# Antibody Fv variants against a Bet v I/Major latex protein domain-containing protein

The target is a Bet v I/Major latex protein domain-containing protein from Hypocreales.

Target sequence: MAALIKSKLLLGQVTRTFKSPISRTWALWSSFGATHLYIAGCTAVELHGFGVGSTRVLTIHGNKMHETLKYIDPDTHSLAYSIADSPGFPATGALGLIQLQKMGQDETEITWKGFADSVTPGAEEGMKQQLAKLYNDSIDKARITLEKETWV

Starting Fv, with heavy (HC) and light (LC) chains each numbered sequentially: VH: QVQLVQSGAEVKKPGASVKVSCKASGYTFTDYHIHWVRQAPGQGLEWMGYIFAKSGTTKYAQNFQDRVTMTRDTSISTAYMELSRLRSDDTAVYYCARSVLSPDFFFDLDYWGQGTTVTVSS VL: DIVMSQSPSSLSASVGDRVTITCKSSQSLNMFFMDKSSLAWYQQKPGKSPKLLIYWGDKLESGVPDRFSGSGSGTDFTLTISSLQPEDFATYYCQQSLSPITFGQGTKLEIK

Structure prediction before any mutation:
Amino acid sequence: MAALIKSKLLLGQVTRTFKSPISRTWALWSSFGATHLYIAGCTAVELHGFGVGSTRVLTIHGNKMHETLKYIDPDTHSLAYSIADSPGFPATGALGLIQLQKMGQDETEITWKGFADSVTPGAEEGMKQQLAKLYNDSIDKARITLEKETWV
Amino acid sequence: QVQLVQSGAEVKKPGASVKVSCKASGYTFTDYHIHWVRQAPGQGLEWMGYIFAKSGTTKYAQNFQDRVTMTRDTSISTAYMELSRLRSDDTAVYYCARSVLSPDFFFDLDYWGQGTTVTVSS
Amino acid sequence: DIVMSQSPSSLSASVGDRVTITCKSSQSLNMFFMDKSSLAWYQQKPGKSPKLLIYWGDKLESGVPDRFSGSGSGTDFTLTISSLQPEDFATYYCQQSLSPITFGQGTKLEIK
């Protein structure tokens, strides 16, 4: 995992909590092909393959994003995915990292970080703001599902 | 009161270079990009590249990559475009235009200089 | 590079007419972070610099009359002037700003 982010720029990060056990929280966030349940603005997703090297194609605002699972560790509740370069995205070599931490029986912390090899000049602050909005809106979307009284 | 004032008209021979200036006022120069756009007589608009004023970082259109240099001097809020190895088909009006890179990463060219006519003739 | 094709190349119309100008891109201009398009429209009068009219595909720039409107998404876009005025006599350009920036070839609007 450390090698995946070596020499990359940190674009932004958020840290939030869920009122949900870590196992339930991990079940949602590790579902690589179910991004329509937890990524804000995502209306469709296609999963190709499984495990490290699998790809997902997300539809967000009519754009297709191609992402590859690069790392997943269920013991540390961590995963990382690369984002294929695309026109209109102001960064190259982009990578997302999601890490969960148990904070209590029904409390889980999520840390979501975005990295890149380079950022379009002048876009650094805007990228930080847009990632924070995307990550927070996605966490808000996921919280509705995770915090429902549906445990048995 | 945003204003971009460009240097005056130039007449050049083939093979020469031209350097056009664009002095900005009425805003924080270092927060914006300056784009250069040219228009040959009777023709449309052709984007040449940009410079981000804060860092001096540039991006050039592919067909100008080997002939254009964009610079700026932040102490006088001025951007420059130099085009080398001029040919007759470089005869055009050269515009500078401002943009902010908005949080959605869109370049809208909201203020334009008055244009600088460059004539390349034998 | 993203090719921008405008139609028509020229247009003659009378004051009061509704006119439409179209712009087609070689690939989608949908923005990544918002439900808008990376497309702007400019007006250029003879001897003058271009003037921004519309950005994000459909958002009117401050100070532009509301008879101008933009519509469309993906690859197909339209500039509409609902009731043509004598001062609307100009050449109109579309522009995409996915990198690198490219312009349409222009549409010259003439009074009939």
């Amino acid at each position: 995992m450390a090698a995946l982010i070596k020499s990359k720029l940190l674009l932004g990060q958020v840290t939030r909590t869920f009122k949900s056990p870590i196992s339930r929280t991990w079940a949602l966030w590790s579902s690589f092909g179910a991004t329509h349940l937890y990524i804000a603005g995502c209306t469709a997703v296609e999963l190709h393959g499984f495990g490290v090297g699998s790809t997902r194609v997300l539809t967000i605002h009519g754009n297709k994003m191609h992402e590859t699972l690069k790392y997943i560790d269920p013991d540390t509740h961590s995963l990382a995915y690369s984002i294929a370069d695309s026109p209109g995205f102001p960064a190259t070599g982009a990578l997302g990292l999601i890490q969960l931490q148990k904070m209590g029986q029904d409390e889980t912390e999520i840390t979501w970080k975005g990295f890149a090899d380079s950022v379009t000049p002048g876009a650094e602050e805007g990228m930080k703001q847009q990632l924070a909005k995307l990550y927070n809106d996605s966490i808000d979307k996921a919280r509705i599902t995770l915090e429902k009284e549906t445990w048995v | 009161q945003v204003q971009l004032v460009q240097s005056g008209a130039e007449v050049k021979k083939p093979g020469a270079s031209v350097k056009v200036s664009c002095k900005a006022s009425g805003y924080t120069f270092t927060d914006y990009h300056i784009h250069w756009v040219r228009q040959a007589p009777g023709q449309g608009l052709e984007w040449m590249g940009y410079i981000f004023a804060k860092s001096g970082t540039t991006k050039y259109a592919q067909n100008f990559q080997d002939r254009v240099t964009m610079t700026r001097d932040t102490s006088i809020s001025t951007a420059y475009m130099e085009l080398s190895r001029l040919r007759s088909d470089d005869t055009a009006v050269y515009y500078c235009a401002r943009s902010v890179l908005s949080p959605d990463f869109f370049f809208d060219l909201d203020y334009w200089g008055q244009g600088t006519t460059v004539t390349v003739s034998s | 590079d993203i090719v921008m094709s405008q139609s028509p190349s020229s247009l003659s119309a009378s004051v009061g007419d509704r006119v439409t100008i179209t712009c087609k891109s070689s690939q989608s201009l949908n923005m990544f972070f918002m439900d808008k398009s990376s497309l702007a429209w400019y007006q250029q009068k003879p001897g003058k610099s271009p003037k921004l009219l519309i950005y994000w595909g459909d958002k009117l720039e401050s100070g532009v009359p509301d008879r101008f409107s933009g519509s469309g998404s993906g690859t197909d876009f339209t500039l509409t002037i609902s009731s043509l005025q004598p001062e609307d006599f100009a050449t109109y350009y579309c522009q995409q700003s996915l990198s690198p920036i490219t312009f349409g070839q222009g549409t010259k609007l003439e009074i009939k």

All structures and binding outcomes here are computational predictions, and none has been measured.

Design 1. With phenylalanine in place of HC Leu101 and aspartate in place of LC Ser28, predicted binding falls relative to the starting Fv. Leu101, in CDR-H3, rests against target Thr120 and Ala123, while Ser28, in CDR-L1, only grazes target Asn63. The variant cannot be placed reliably on the target, so its contacts are unknown. Either the larger ring or the added negative charge could be responsible, and neither mutation is kept.

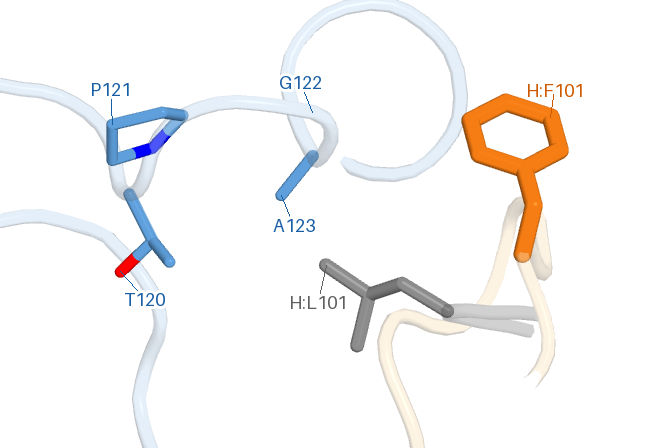
Phenylalanine in place of HC Leu101 near target Thr120 to Ala123, with the old side chain in gray, the new one in orange and target residues in blue. Only one of the repeated predictions is pictured each time, with dashes for its possible hydrogen bonds; the discussion ignores those that don't recur across predictions.

Design 2. Applied to the starting Fv, tryptophan in place of LC Phe32 and tyrosine in place of LC Phe33 are predicted to disfavor binding. Both CDR-L1 phenylalanines touch target Phe89, with the first also reaching target Met65 and the second target Gln130. No dependable model of the new complex emerges. This largely nonpolar patch may accommodate bigger, more polar rings poorly, although the two effects cannot be separated.

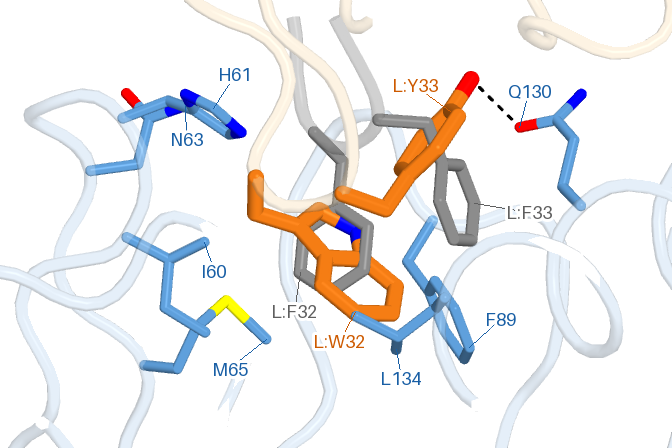
Tryptophan and tyrosine in place of LC Phe32 and Phe33, with target residues including Met65, Phe89 and Gln130.

Design 3. For the variant with tyrosine in place of LC Phe32 alone, computed affinity falls relative to the starting Fv. The mutation adds a hydroxyl to the ring that lies against target Met65 and Phe89. The binding geometry is again uncertain, so no new contact explains the loss. The starting Fv remains the best design so far.

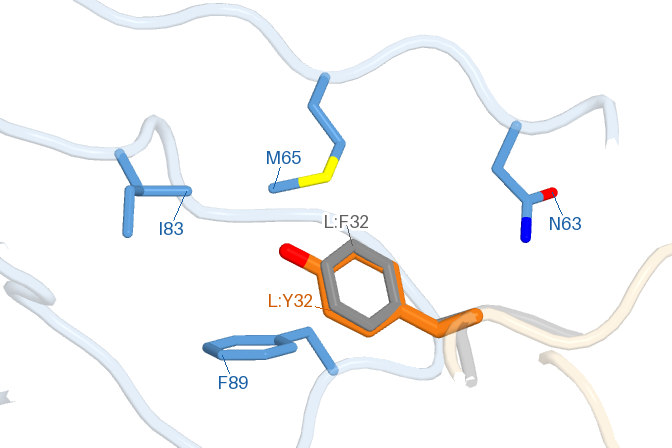
Tyrosine in place of LC Phe32, with target Asn63, Met65, Ile83 and Phe89.

Design 4. The variant with serine in place of LC Met31 is predicted to be strongly affinity-enhancing. Both residues hydrogen-bond through their backbone to Asn63, on a target strand, so that bond does not need the long methionine side chain. The differences appear nearby: LC Ser28 gains a hydrogen bond to target Asn63, and LC Phe33 gains contact with target Pro90. A small polar residue may let CDR-L1 settle more closely against the target. Ser31 is carried forward.

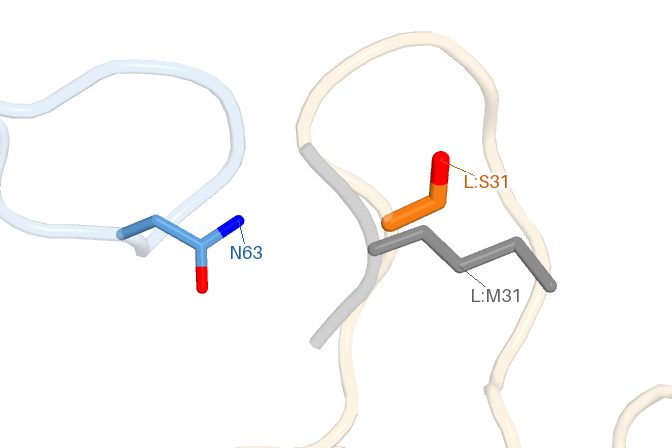
Serine in place of LC Met31, beside target Asn63.

Design 5. In the modelled complex, tyrosine in place of HC Phe105 together with valine in place of LC Gln27 is a strongly affinity-reducing change. Phe105, in CDR-H3, lies against target Pro90 and the helical residues Ala123, Gly126, Met127 and Gln130, whereas Gln27 only skims target Pro87. The variant has no well-defined placement. Burying a hydroxyl against the mostly nonpolar helix face is a plausible cost, but the valine may also contribute. Both mutations are dropped.

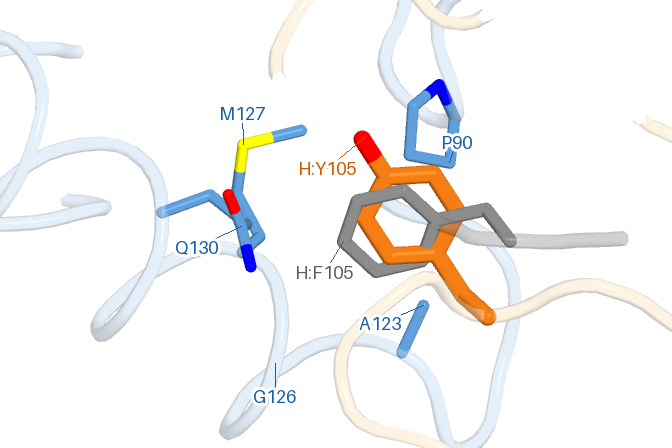
Tyrosine in place of HC Phe105, with target Pro90, Ala123, Gly126, Met127 and Gln130.

Design 6. Relative to the best design so far, tyrosine in place of HC Phe107 and histidine in place of LC Asn30 greatly weaken the predicted association. Beforehand, Phe107 of CDR-H3 makes marginal contact with target Thr120, and the backbone of Asn30 in CDR-L1 hydrogen-bonds to target Asn63. The new complex is too uncertain to assign contacts. A histidine ring might disturb the fit of CDR-L1, but its effect cannot be told from that of the tyrosine, and neither is retained.

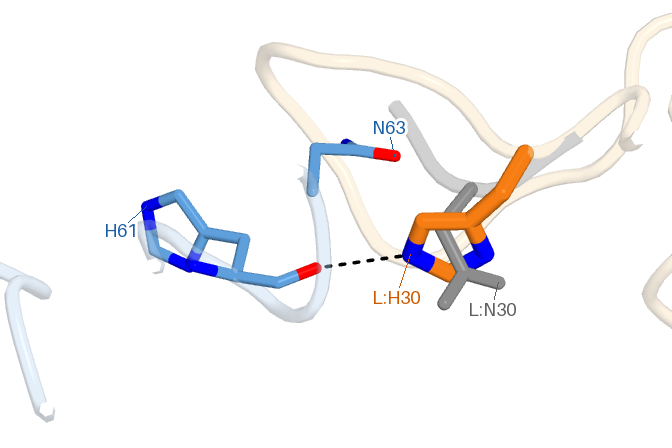
Histidine in place of LC Asn30, with target His61 and Asn63.

Design 7. With tyrosine in place of HC Phe52 and phenylalanine in place of LC Leu98, predicted binding rises. Each position keeps its partners in the target's loops: Pro121 and Gly122 for residue 52 in CDR-H2, and Pro87 and Gly88 for residue 98 in CDR-L3. Additional packing appears between HC Tyr50 and target Pro121, HC Phe107 and target Thr120, and the framework residue LC Ile2 and target Pro87. Aromatic faces generally suit proline rings and the exposed backbone of glycine, which may help seat the Fv. Neither mutation can be credited alone, and both are carried forward with LC Ser31.

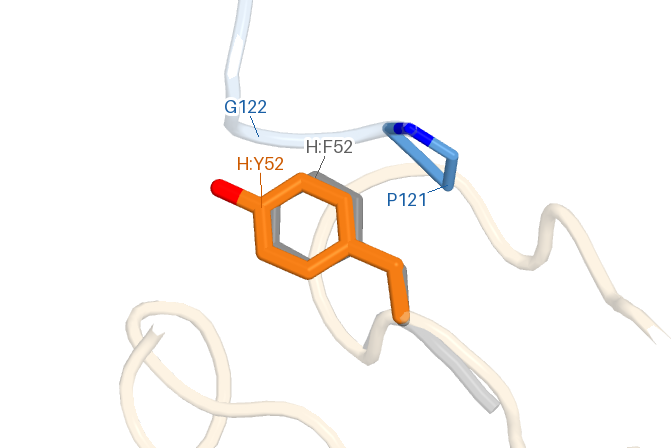
Tyrosine in place of HC Phe52, with target Pro121 and Gly122.

Design 8. Applied to the best design so far, isoleucine in place of HC Tyr52 and tyrosine in place of HC Leu101 disfavor modelled binding. Ile52 keeps target Pro121 but loses Gly122, which Tyr101 now touches in addition to Ala123. HC His33 loses its hydrogen bond to the backbone of target Pro121, while HC Tyr50 gains one. HC Lys59 and LC Gln27 gain packing with target Pro121 and Pro87, respectively, but HC Phe107 loses target Thr120 and LC Phe33 loses target Pro90. The gains apparently do not repay the losses, and the pair is discarded.

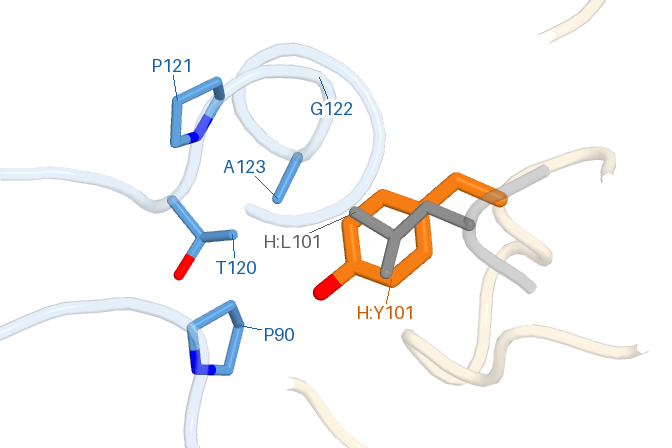
Tyrosine in place of HC Leu101, with target Pro90 and Thr120 to Ala123.

Design 9. For the variant with leucine in place of LC Phe33, expected affinity falls sharply relative to the best design so far. The phenylalanine spans target Phe89 and Pro90 in a loop and Met127 and Gln130 in the helix. Leucine retains only Gln130 from this set and picks up target Leu134. Hydrophobicity alone seems insufficient, probably because a broad, flat ring is needed to bridge loop and helix. Phe33 stays.

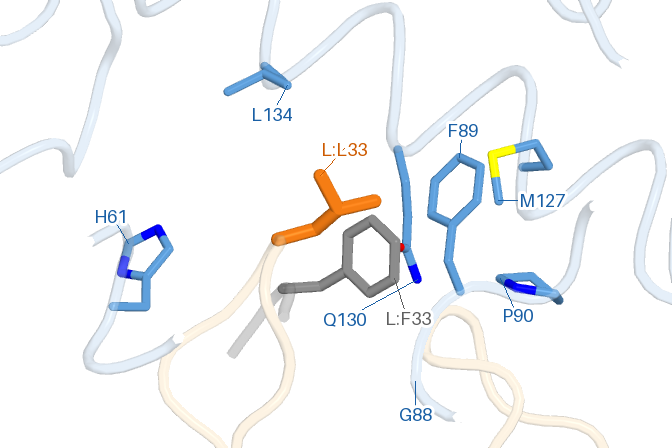
Leucine in place of LC Phe33, with target residues including Phe89, Pro90, Met127, Gln130 and Leu134.

Design 10. The variant with isoleucine in place of HC Tyr52 alone is computed to be strongly affinity-lowering. Contact with target Gly122 again disappears, as do the HC His33 hydrogen bond to target Pro121 and the packing of HC Tyr50 and Phe107 on the same target loop. The aromatic ring thus appears to support its neighbors' contacts in a way the branched side chain cannot. The milder loss in design 8 suggests that HC Tyr101 partly compensates there. Tyr52 is retained.

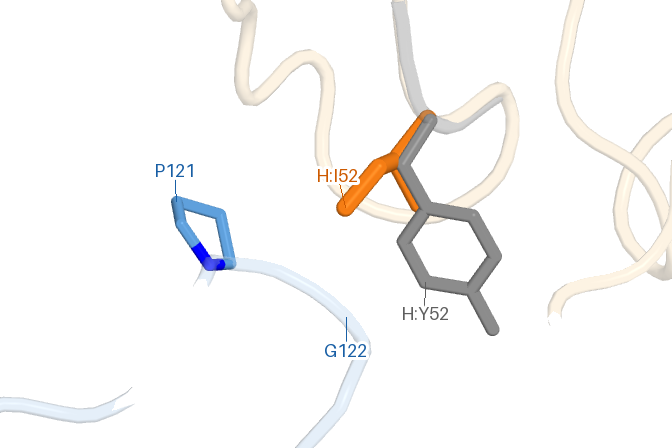
Isoleucine in place of HC Tyr52, with target Pro121 and Gly122 and the previous binder superimposed on the new pose.

Design 11. For the Fv in complex with the target, leucine in place of HC Phe105 is predicted to be an affinity-reducing change. Leucine still meets target Pro90, Ala123 and Gly126 but no longer reaches Met127 or Gln130, and HC Tyr50 loses contact with target Pro121. The smaller side chain probably covers too little of the helix, and Phe105 is kept.

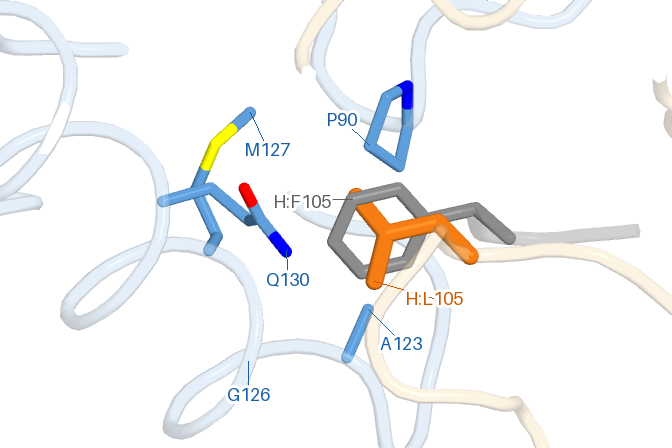
Leucine in place of HC Phe105, with target Pro90, Ala123, Gly126, Met127 and Gln130.

Design 12. Relative to the best design so far, serine in place of LC Met34 strengthens the predicted association. This CDR-L1 methionine has no consistent partner on the target, and serine only brushes target His61, so the contacts do not explain the gain. Removing a long, flexible side chain may favor the bound shape of the loop. Ser34 joins the mutations carried forward.

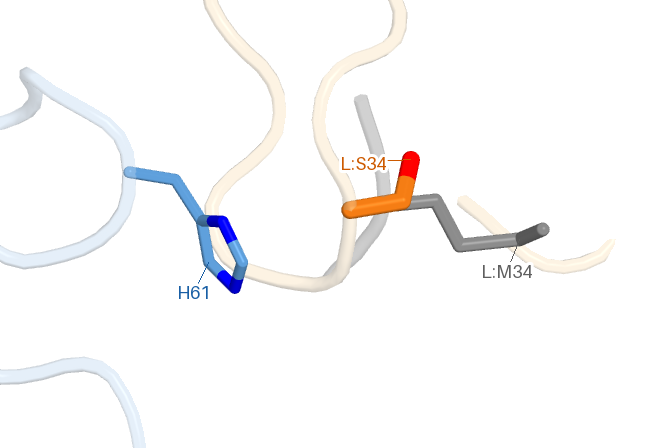
Serine in place of LC Met34, beside target His61.

Design 13. With isoleucine in place of LC Phe98, modelled binding stays about level. Isoleucine preserves the packing against target Pro87 and Gly88 and adds a hydrogen bond between its backbone and that of Gly88. Meanwhile, LC Ile2 loses target Pro87, and LC Ser28 loses its hydrogen bond to target Asn63. These changes may roughly cancel, suggesting that position 98 does not strictly require a ring. The best design so far keeps Phe98.

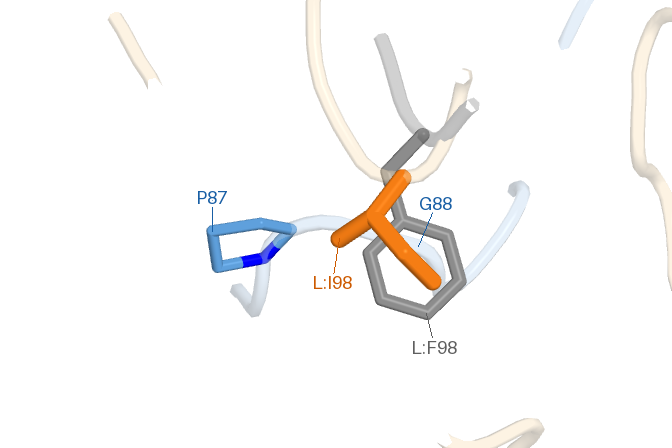
Isoleucine in place of LC Phe98, with target Pro87 and Gly88.

Design 14. Applied to the best design so far, threonine in place of LC Asn30 is predicted to be roughly binding-neutral. Asparagine hydrogen-bonds to the backbone of target His61, whereas threonine packs against that residue, and both bond through their own backbone to target Asn63. LC Ser28 and Ser31 lose their hydrogen bonds to Asn63, so either those bonds contribute little or the new packing offsets them. Asn30 remains.

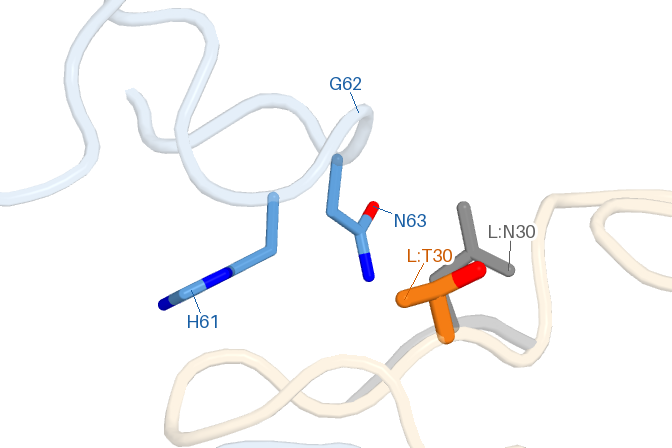
Threonine in place of LC Asn30, with target His61, Gly62 and Asn63.

Design 15. For the variant with isoleucine in place of HC Thr57 and valine in place of LC Ser31, computed affinity falls steeply relative to the best design so far. Residue 57, in CDR-H2, still touches target Pro121, and residue 31 keeps its backbone hydrogen bond to target Asn63. The losses lie elsewhere: LC Ser28 and Asn30 give up hydrogen bonds to target Asn63 and His61, respectively, and HC Phe107 no longer packs against target Thr120. A branched, nonpolar valine may shift CDR-L1, although the isoleucine could share responsibility. Neither mutation is kept.

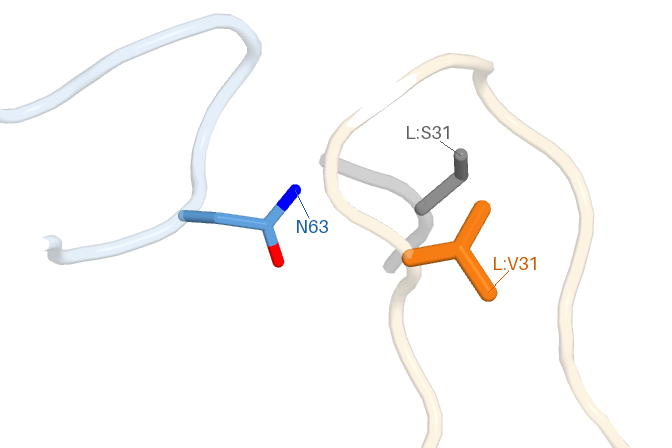
Valine in place of LC Ser31, beside target Asn63.

Design 16. The variant with tyrosine in place of LC Phe32, now made in the best design so far, is predicted to be approximately affinity-preserving. Tyrosine maintains contact with target Asn63, Met65, Ser86 and Gly88 but loses Phe89. The same mutation lowers predicted binding in design 3, so tolerance of the hydroxyl seems to depend on the surrounding interface. It offers no advantage in either setting, and Phe32 stays.

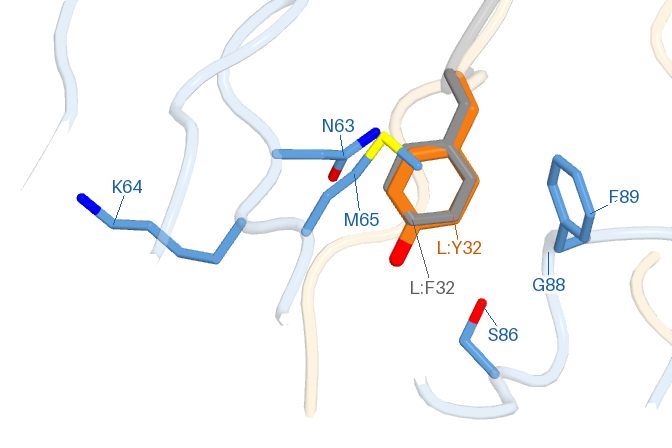
Tyrosine in place of LC Phe32, with target residues including Asn63, Met65, Ser86, Gly88 and Phe89.

The best design overall is design 12, which is predicted to bind far better than the starting Fv and has a confidently modelled interface. It carries tyrosine in place of HC Phe52, serine in place of both LC Met31 and LC Met34, and phenylalanine in place of LC Leu98.

Final sequence: VH: QVQLVQSGAEVKKPGASVKVSCKASGYTFTDYHIHWVRQAPGQGLEWMGYIYAKSGTTKYAQNFQDRVTMTRDTSISTAYMELSRLRSDDTAVYYCARSVLSPDFFFDLDYWGQGTTVTVSS VL: DIVMSQSPSSLSASVGDRVTITCKSSQSLNSFFSDKSSLAWYQQKPGKSPKLLIYWGDKLESGVPDRFSGSGSGTDFTLTISSLQPEDFATYYCQQSFSPITFGQGTKLEIK

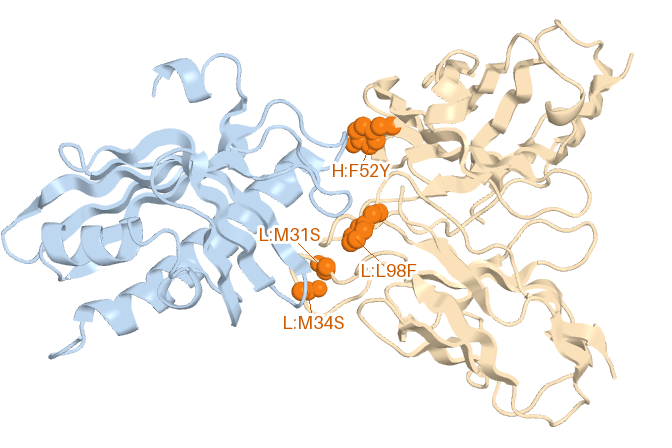
The whole final complex, with the target in pale blue, the binder in pale orange and side chains that differ from the starting Fv as orange spheres.

Against this target, the predictions favor aromatic side chains laid over the proline-containing loops and the adjoining helix. Phenylalanines at HC 105 and LC 33 cover target Pro90 and the helix around Met127 and Gln130. A ring at HC 52 lies on target Pro121 and Gly122, supported by the HC His33 hydrogen bond and by packing from HC Tyr50, Thr57 and Phe107. LC Phe32 bridges target Met65 and Phe89, and LC 98 suits a bulky hydrophobic residue, either phenylalanine or isoleucine, against target Pro87 and Gly88. Near target His61 and Asn63, the models prefer small polar residues in CDR-L1: serine at LC 31 and 34, and asparagine or threonine at LC 30.

The predictions argue against aliphatic replacements for the rings at HC 52, HC 105 and LC 33, and against methionine at LC 31 or 34. Tyrosine at HC 105, HC 107 or LC 33, histidine at LC 30, valine at LC 31 and tryptophan at LC 32 also warrant caution, although each appears only in an unfavorable pair and its individual effect is unresolved.